Scientist: The starting design is an 84-residue minibinder against SKP1-like protein 20 from Rosa. How does it sit?

Target: MSTSDNSNSSIVQDSLPTAAVKEIKRLIFLRTAEEKVFELEEDVAMESDTLKKVFQENDVPPETILSFPYVQSWQMEKVIEYCTKKLELKKKGADDGEKEMKAFQAEFIQDVSATRIVQLLHVANQFEIEYFLNFLFESLAEKAKNTSVDTLFSDVIDDPRRDNSVLFGKF

Starting binder: MKKYKLPSGLIELLKAAADYADVEKVEEKLNEAMEEMEESGEPISLLVMMIVALKEVFKQAKKDGKEVPKYLKQLLEALEKEAQ

Folding the sequences together gives this model.
């Protein structure tokens, strides 16, 4: 790699590396607690009002990495997945996108425990993503309604008739 | 008065509320509610427990002049709607 050669090297045009930097959309870089760096297209990142304010109210240099030391990578993955899908389906028009979004939502939350939904609520609030917050509120309420905590608490300590039901809404 | 083990989902909620309420006092309120429900023979749902916890957090925050984040107020509204 001869990038130590400045612009006066034999590279006469912006080829693959420069073309990648000049892609149609700007990339936004976010770092999580595990020090992983996530790359988001700008339009996906702008679904977060927190990020929108940062980039619209400040002159953020290209390739700047924004650090979120209390956001775990799995949480960032979920946020990116949801916002990307939401934006993608919004482009398809309201009727077609709504059907696919409902199916996506069911699959997205199917294996997410109530504990993890609460953790995602903190992250969604930090990123100020209103439609994701609303989805999480509804998902938590539904999952929590269908979860019996007496099974977990009395899981054999204070009630001899306890059953061994699934913990924390894992059904 | 029995002590009940709180589920991790409720513990996570209490961590979010720790700046706005005395968590030990919220836990005492939760234990009272769980004991009352167990004595009545009613099953205890996570939904009810989260409602009880958030209501106590809001009560304490109001008494102390603290403002609870909007999203926790929205969460309580969603939980109460589901409970109806």

Colleague: Every structure and binding outcome here is computed, not measured. The binder's helix 1 lies against target Thr115, Val118 and Gln119. Binder Ile44, Leu46 and Leu47 make backbone hydrogen bonds to target Val149, Thr147 and Ala144, respectively. Helix 4 covers a largely hydrophobic target patch around Leu121, Phe137 and Leu140.

Scientist: Does changing methionine 49 to tryptophan and tyrosine 71 to histidine weaken binding?

Colleague: Yes, it is predicted to be far weaker, with no reliable placement on the target. Binder Met49 grazes target Val149, while Tyr71 rests on target Leu121, Asn125 and Phe137. Added bulk at 49 or the smaller, more polar ring at 71 could be responsible.

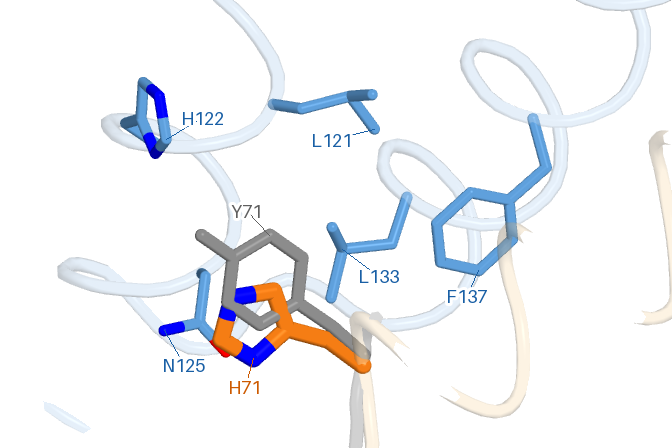
Tyrosine 71 to histidine, overlaid on the parent's pose near target Leu121, Asn125 and Phe137, with the old side chain gray, the new orange and the target blue. Each close-up shows one of several predicted models, with close polar atoms joined by dashes; only those that persist from model to model count as bonds in the text.

Scientist: Tyrosine 71 to leucine alone: good idea or bad?

Colleague: Bad; predicted binding drops steeply, and no convincing complex forms. Leucine is hydrophobic but lacks tyrosine's broad ring and hydroxyl, so greasiness alone seems insufficient beside target Leu121, Asn125 and Phe137.

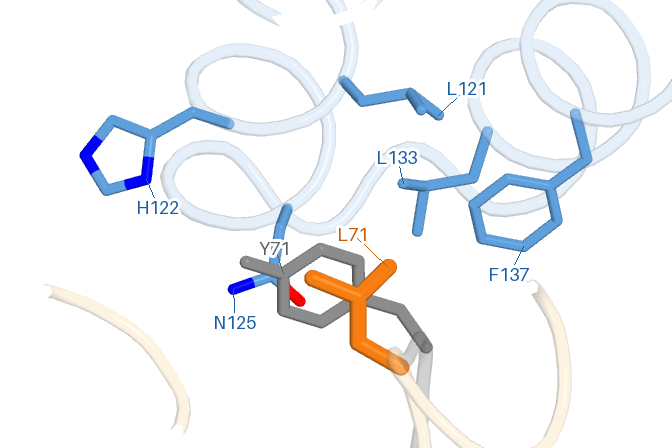
Tyrosine 71 to leucine, with target Leu121, Asn125 and Phe137.

Scientist: How would you categorise leucine 46 to tryptophan?

Colleague: Strongly affinity-reducing, as modelled. Binder Leu46, on helix 3, nestles against target Ala144 and Thr147. The mutant has no dependable pose, perhaps because a bulky indole cannot fit where the backbones approach closely enough to hydrogen-bond.

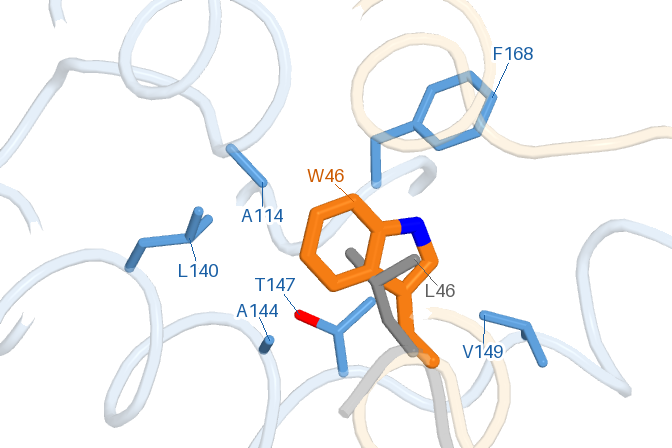
Leucine 46 to tryptophan, overlaid on the parent's pose near target Ala144 and Thr147.

Scientist: Is glutamate 12 to glutamine, with glutamate 38 to aspartate, harmful or helpful?

Colleague: Very harmful to predicted binding, leaving the binder's position uncertain. Its Glu12 lies across target Thr115, Val118 and Gln119, whereas Glu38 has no lasting contact. That makes the lost charge at 12 the likelier cause, though this step cannot separate the mutations.

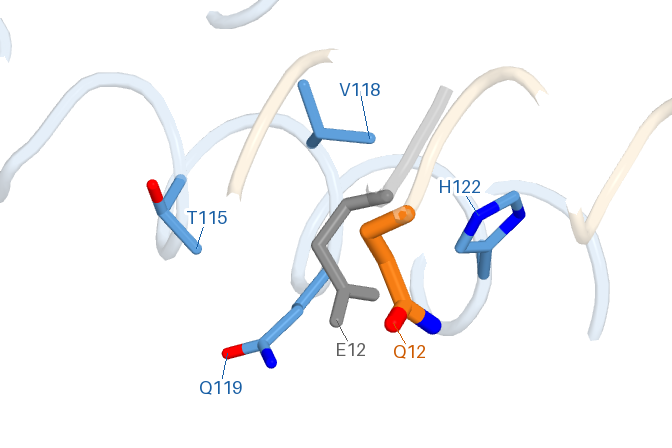
Glutamate 12 to glutamine, overlaid on the parent's pose near target Thr115, Val118 and Gln119.

Scientist: Briefly: alanine 78 to lysine and binding?

Colleague: It greatly improves predicted binding, and this becomes the parent. On helix 4, Ala78 reaches only target Phe137; lysine also reaches Glu138. Its hydrocarbon stem plausibly covers the ring while its positive tip complements the acid. Binder Tyr71 also gains contact with target His122, although binder Glu82 loses a backbone hydrogen bond to target Lys145.

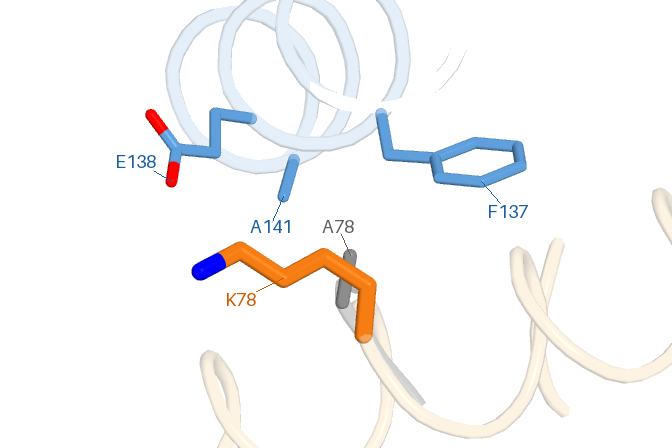
Alanine 78 to lysine, with target Phe137 and Glu138.

Scientist: Compared with that parent, does serine 8 to proline plus glutamate 82 to alanine improve binding?

Colleague: Yes, predicted binding improves, and both mutations carry forward. Binder Ser8 hydrogen-bonds to target Thr115, and Pro8 keeps a link through the backbone. Ala82 only brushes target Ala141 and Lys145, which Glu82 leans on. The contacts don't explain the gain; proline may steady the start of helix 1, but neither mutation can be credited alone.

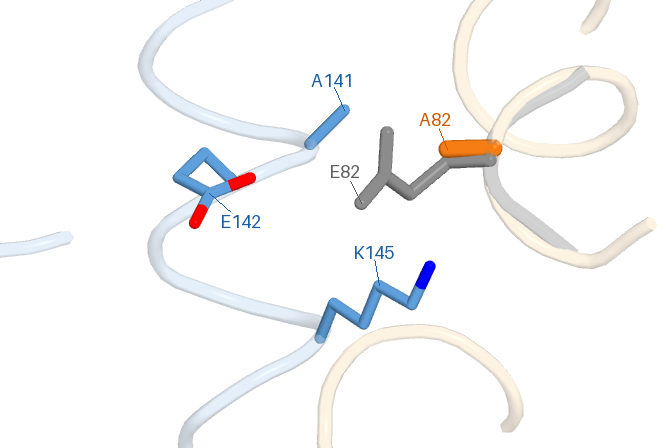
Glutamate 82 to alanine, with target Ala141 and Lys145.

Scientist: Does serine 45 to aspartate with leucine 47 to tryptophan make a weaker binder?

Colleague: Yes, much weaker by prediction, with no trustworthy docking. Binder Ser45 skims the target between Ala144 and Val149, and Leu47 sits against Ala144 and Lys145. A new charge or a large ring could disrupt this close backbone pairing.

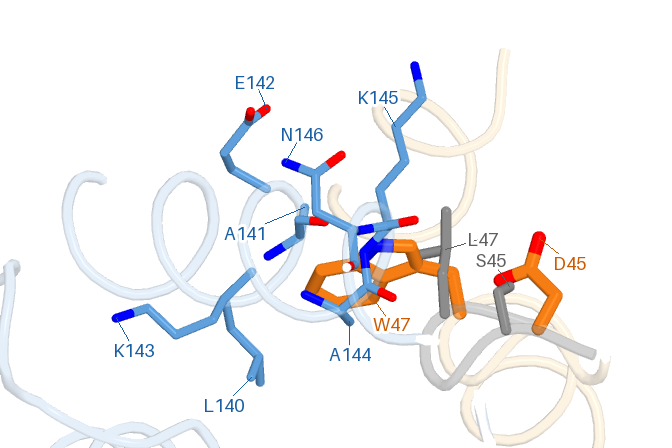
Leucine 47 to tryptophan and serine 45 to aspartate, overlaid on the parent's pose near target Ala144 and Lys145.

Scientist: Glutamate 38 to glutamine: good idea or bad?

Colleague: Neither, really. Predicted binding holds steady, and the parent stays. This helix 2 residue goes from no stable contact to grazing target Asp150, so it seems peripheral. Binder Ala16 gains a contact and Tyr71 a hydrogen bond with target His122, without evident benefit.

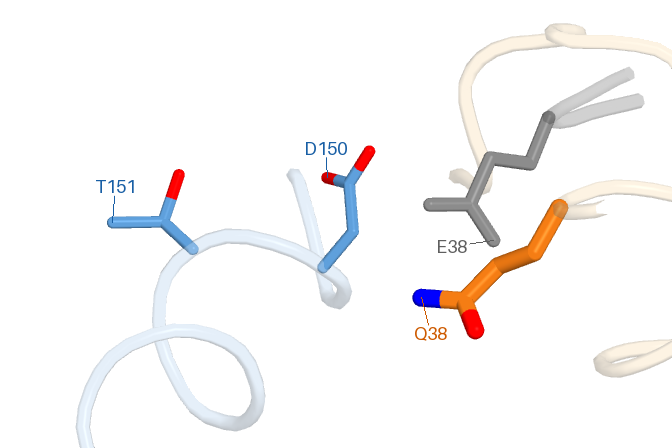
Glutamate 38 to glutamine, with target Asp150 and Thr151.

Scientist: Which category fits leucine 47 to threonine?

Colleague: Affinity-reducing, in the prediction. Threonine hydrogen-bonds to the backbone of target Ala144 and Lys145 but gives up leucine's packing against Lys145. The binder shifts, and its Glu12 loses a hydrogen bond that the parent makes to target Gln119. Polar bonds apparently don't replace leucine's nonpolar fit.

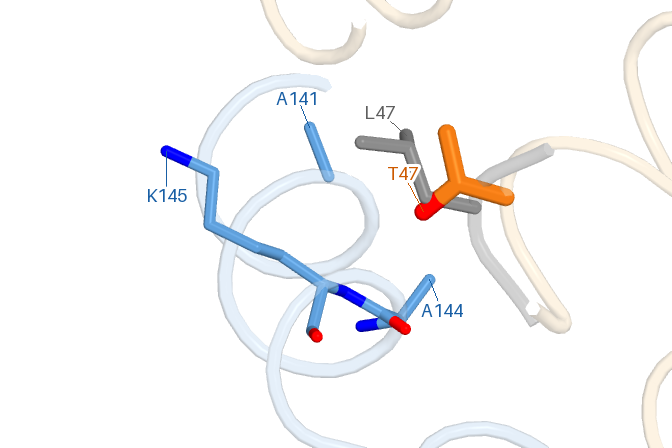
Leucine 47 to threonine, with target Ala144 and Lys145.

Scientist: Is glutamate 12 to leucine, alongside serine 45 to leucine, harmful or helpful?

Colleague: Very harmful, the predictions suggest. Binder Leu12 touches only target Gln119, losing the hydrogen bond there and the contacts with Thr115 and Val118. Leu45, like serine, merely skims the target. The pose moves, and binder Tyr71 leaves target Leu121. The losses at 12 look important, but either mutation could contribute.

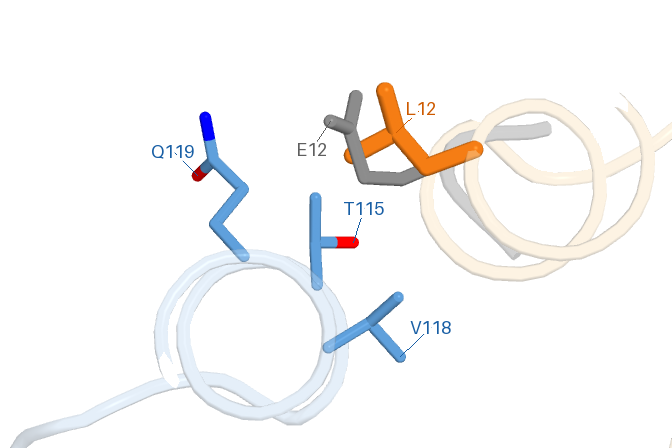
Glutamate 12 to leucine, with target Thr115, Val118 and Gln119.

Scientist: In short, leucine 75 to lysine?

Colleague: It badly impairs modelled binding, and no clear pose emerges. Binder Leu75 sits among target Leu121, Phe137 and Leu140, all hydrophobic. Lysine here would probably bury a charge, whereas at 78, a helical turn away, it meets an acid.

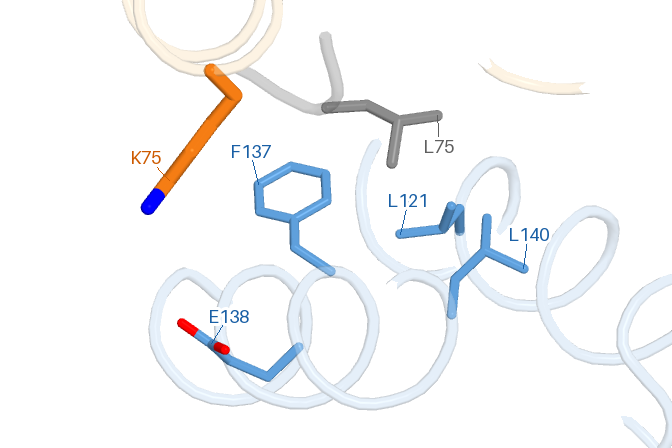
Leucine 75 to lysine, overlaid on the parent's pose near target Leu121, Phe137 and Leu140.

Scientist: Against the parent, does leucine 13 to histidine with leucine 46 to phenylalanine bind better?

Colleague: No, predicted binding declines sharply, and the placement becomes unreliable. Histidine brings polarity where binder Leu13 meets target Val118, and phenylalanine brings bulk beside target Ala144 and Thr147. Crowding at 46 would fit the tryptophan result, though His13 may share the blame.

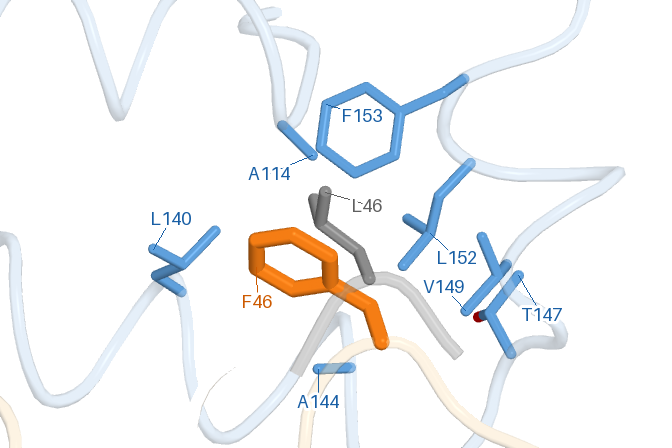
Leucine 46 to phenylalanine, with target Ala144, Thr147 and Val149.

Scientist: Does glutamate 12 to aspartate weaken the binder?

Colleague: Yes, it is expected to bind more weakly. Aspartate keeps the charge but is a carbon shorter. It retains target Val118 while losing Thr115 and Gln119, hydrogen bond included, so reach seems to matter. A new contact between binder Lys15 and target Phe168 doesn't compensate.

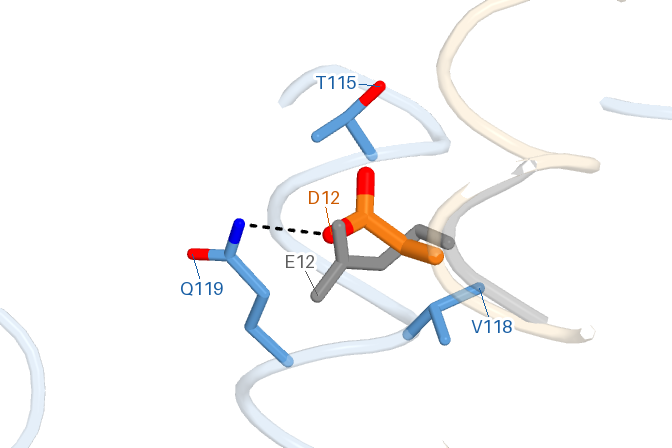
Glutamate 12 to aspartate, with target Thr115, Val118 and Gln119.

Scientist: Tyrosine 4 to glutamate plus tyrosine 71 to methionine: good idea or bad?

Colleague: Bad; computed binding drops. Binder Tyr4 rests against target Phe153, a contact glutamate loses. Tyr71 in this parent spans target Leu121, His122, Asn125 and Leu133, while methionine reaches only Asn125 and Phe137, and the binder repositions. Losing either aromatic ring could account for it.

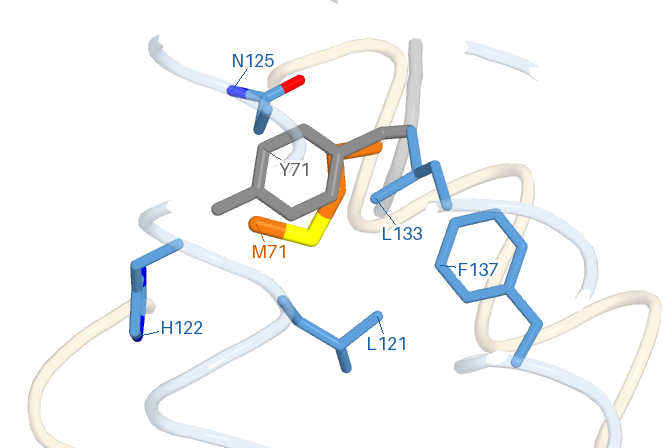
Tyrosine 71 to methionine, with target Leu121, His122, Asn125, Leu133 and Phe137.

Scientist: How do you classify glutamate 12 to tryptophan with glutamate 27 to phenylalanine?

Colleague: Affinity-reducing, as computed. Binder Trp12 touches target Thr115, Gln119 and Phe171 but loses Val118 and the Gln119 hydrogen bond. Position 27, previously without steady contact, grazes target Asn164. The pose shifts, adding contacts from binder Ala16 and Tyr71 to target His122, and from binder Gln74 to target Glu130. These apparently don't repay what the paired mutations cost.

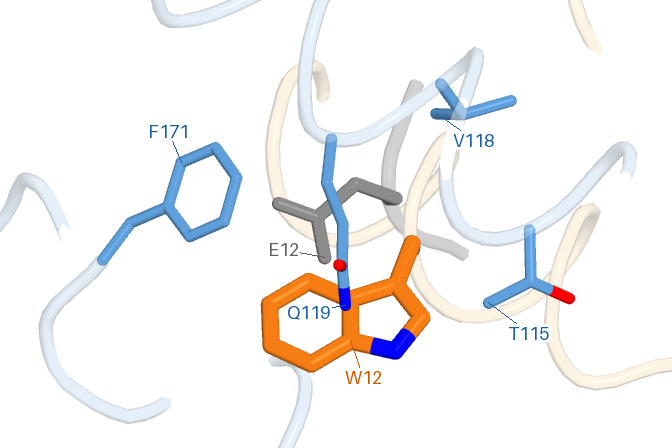
Glutamate 12 to tryptophan, with target Thr115, Val118, Gln119 and Phe171.

Scientist: Is leucine 14 to methionine harmful or helpful?

Colleague: Harmful, going by predicted binding. Neither side chain holds a target contact, yet the binder moves. The contacts offer no explanation; altered packing within the binder is one possibility.

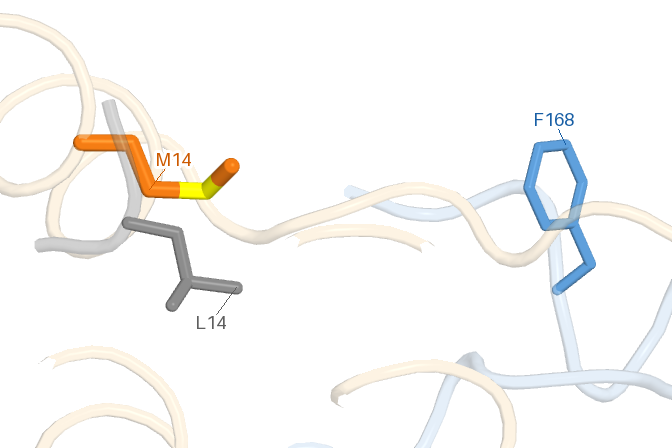
Leucine 14 to methionine, with target Phe168.

Scientist: Which design comes out best overall?

Colleague: The one carrying alanine 78 to lysine, serine 8 to proline and glutamate 82 to alanine. It is predicted to bind far better than the start, with a confidently modelled interface in which binder Lys78 forms a salt bridge to target Glu138.

Final binder: MKKYKLPPGLIELLKAAADYADVEKVEEKLNEAMEEMEESGEPISLLVMMIVALKEVFKQAKKDGKEVPKYLKQLLEKLEKAAQ

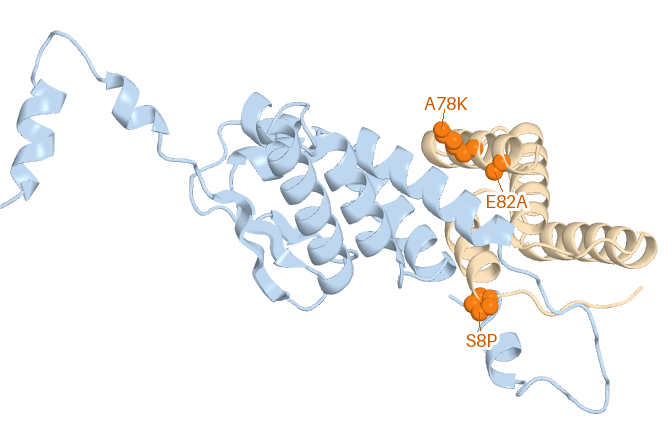
The final complex, with the target pale blue, the binder pale orange and the side chains that differ from the start as orange spheres.

Scientist: So what does this target want from a binder?

Colleague: On helix 4, the predictions favor a broad tyrosine ring at 71, hydrophobic leucine at 75 and lysine at 78, spanning target Phe137 and Glu138. On helix 3, they favor leucines at 46 and 47, where the backbone pairs with target Thr147 and Ala144. On helix 1, they favor glutamate at 12, long enough to hydrogen-bond to target Gln119. Pro8 and Ala82 are supported only as a pair, and keeping Tyr4 and Leu13 rests only on combined mutations.

They argue against bulky rings at 46, threonine at 47, a positive charge at 75, trading away the ring at 71 and shortening residue 12. Even Leu14, with no steady target contact, is better kept than swapped for methionine.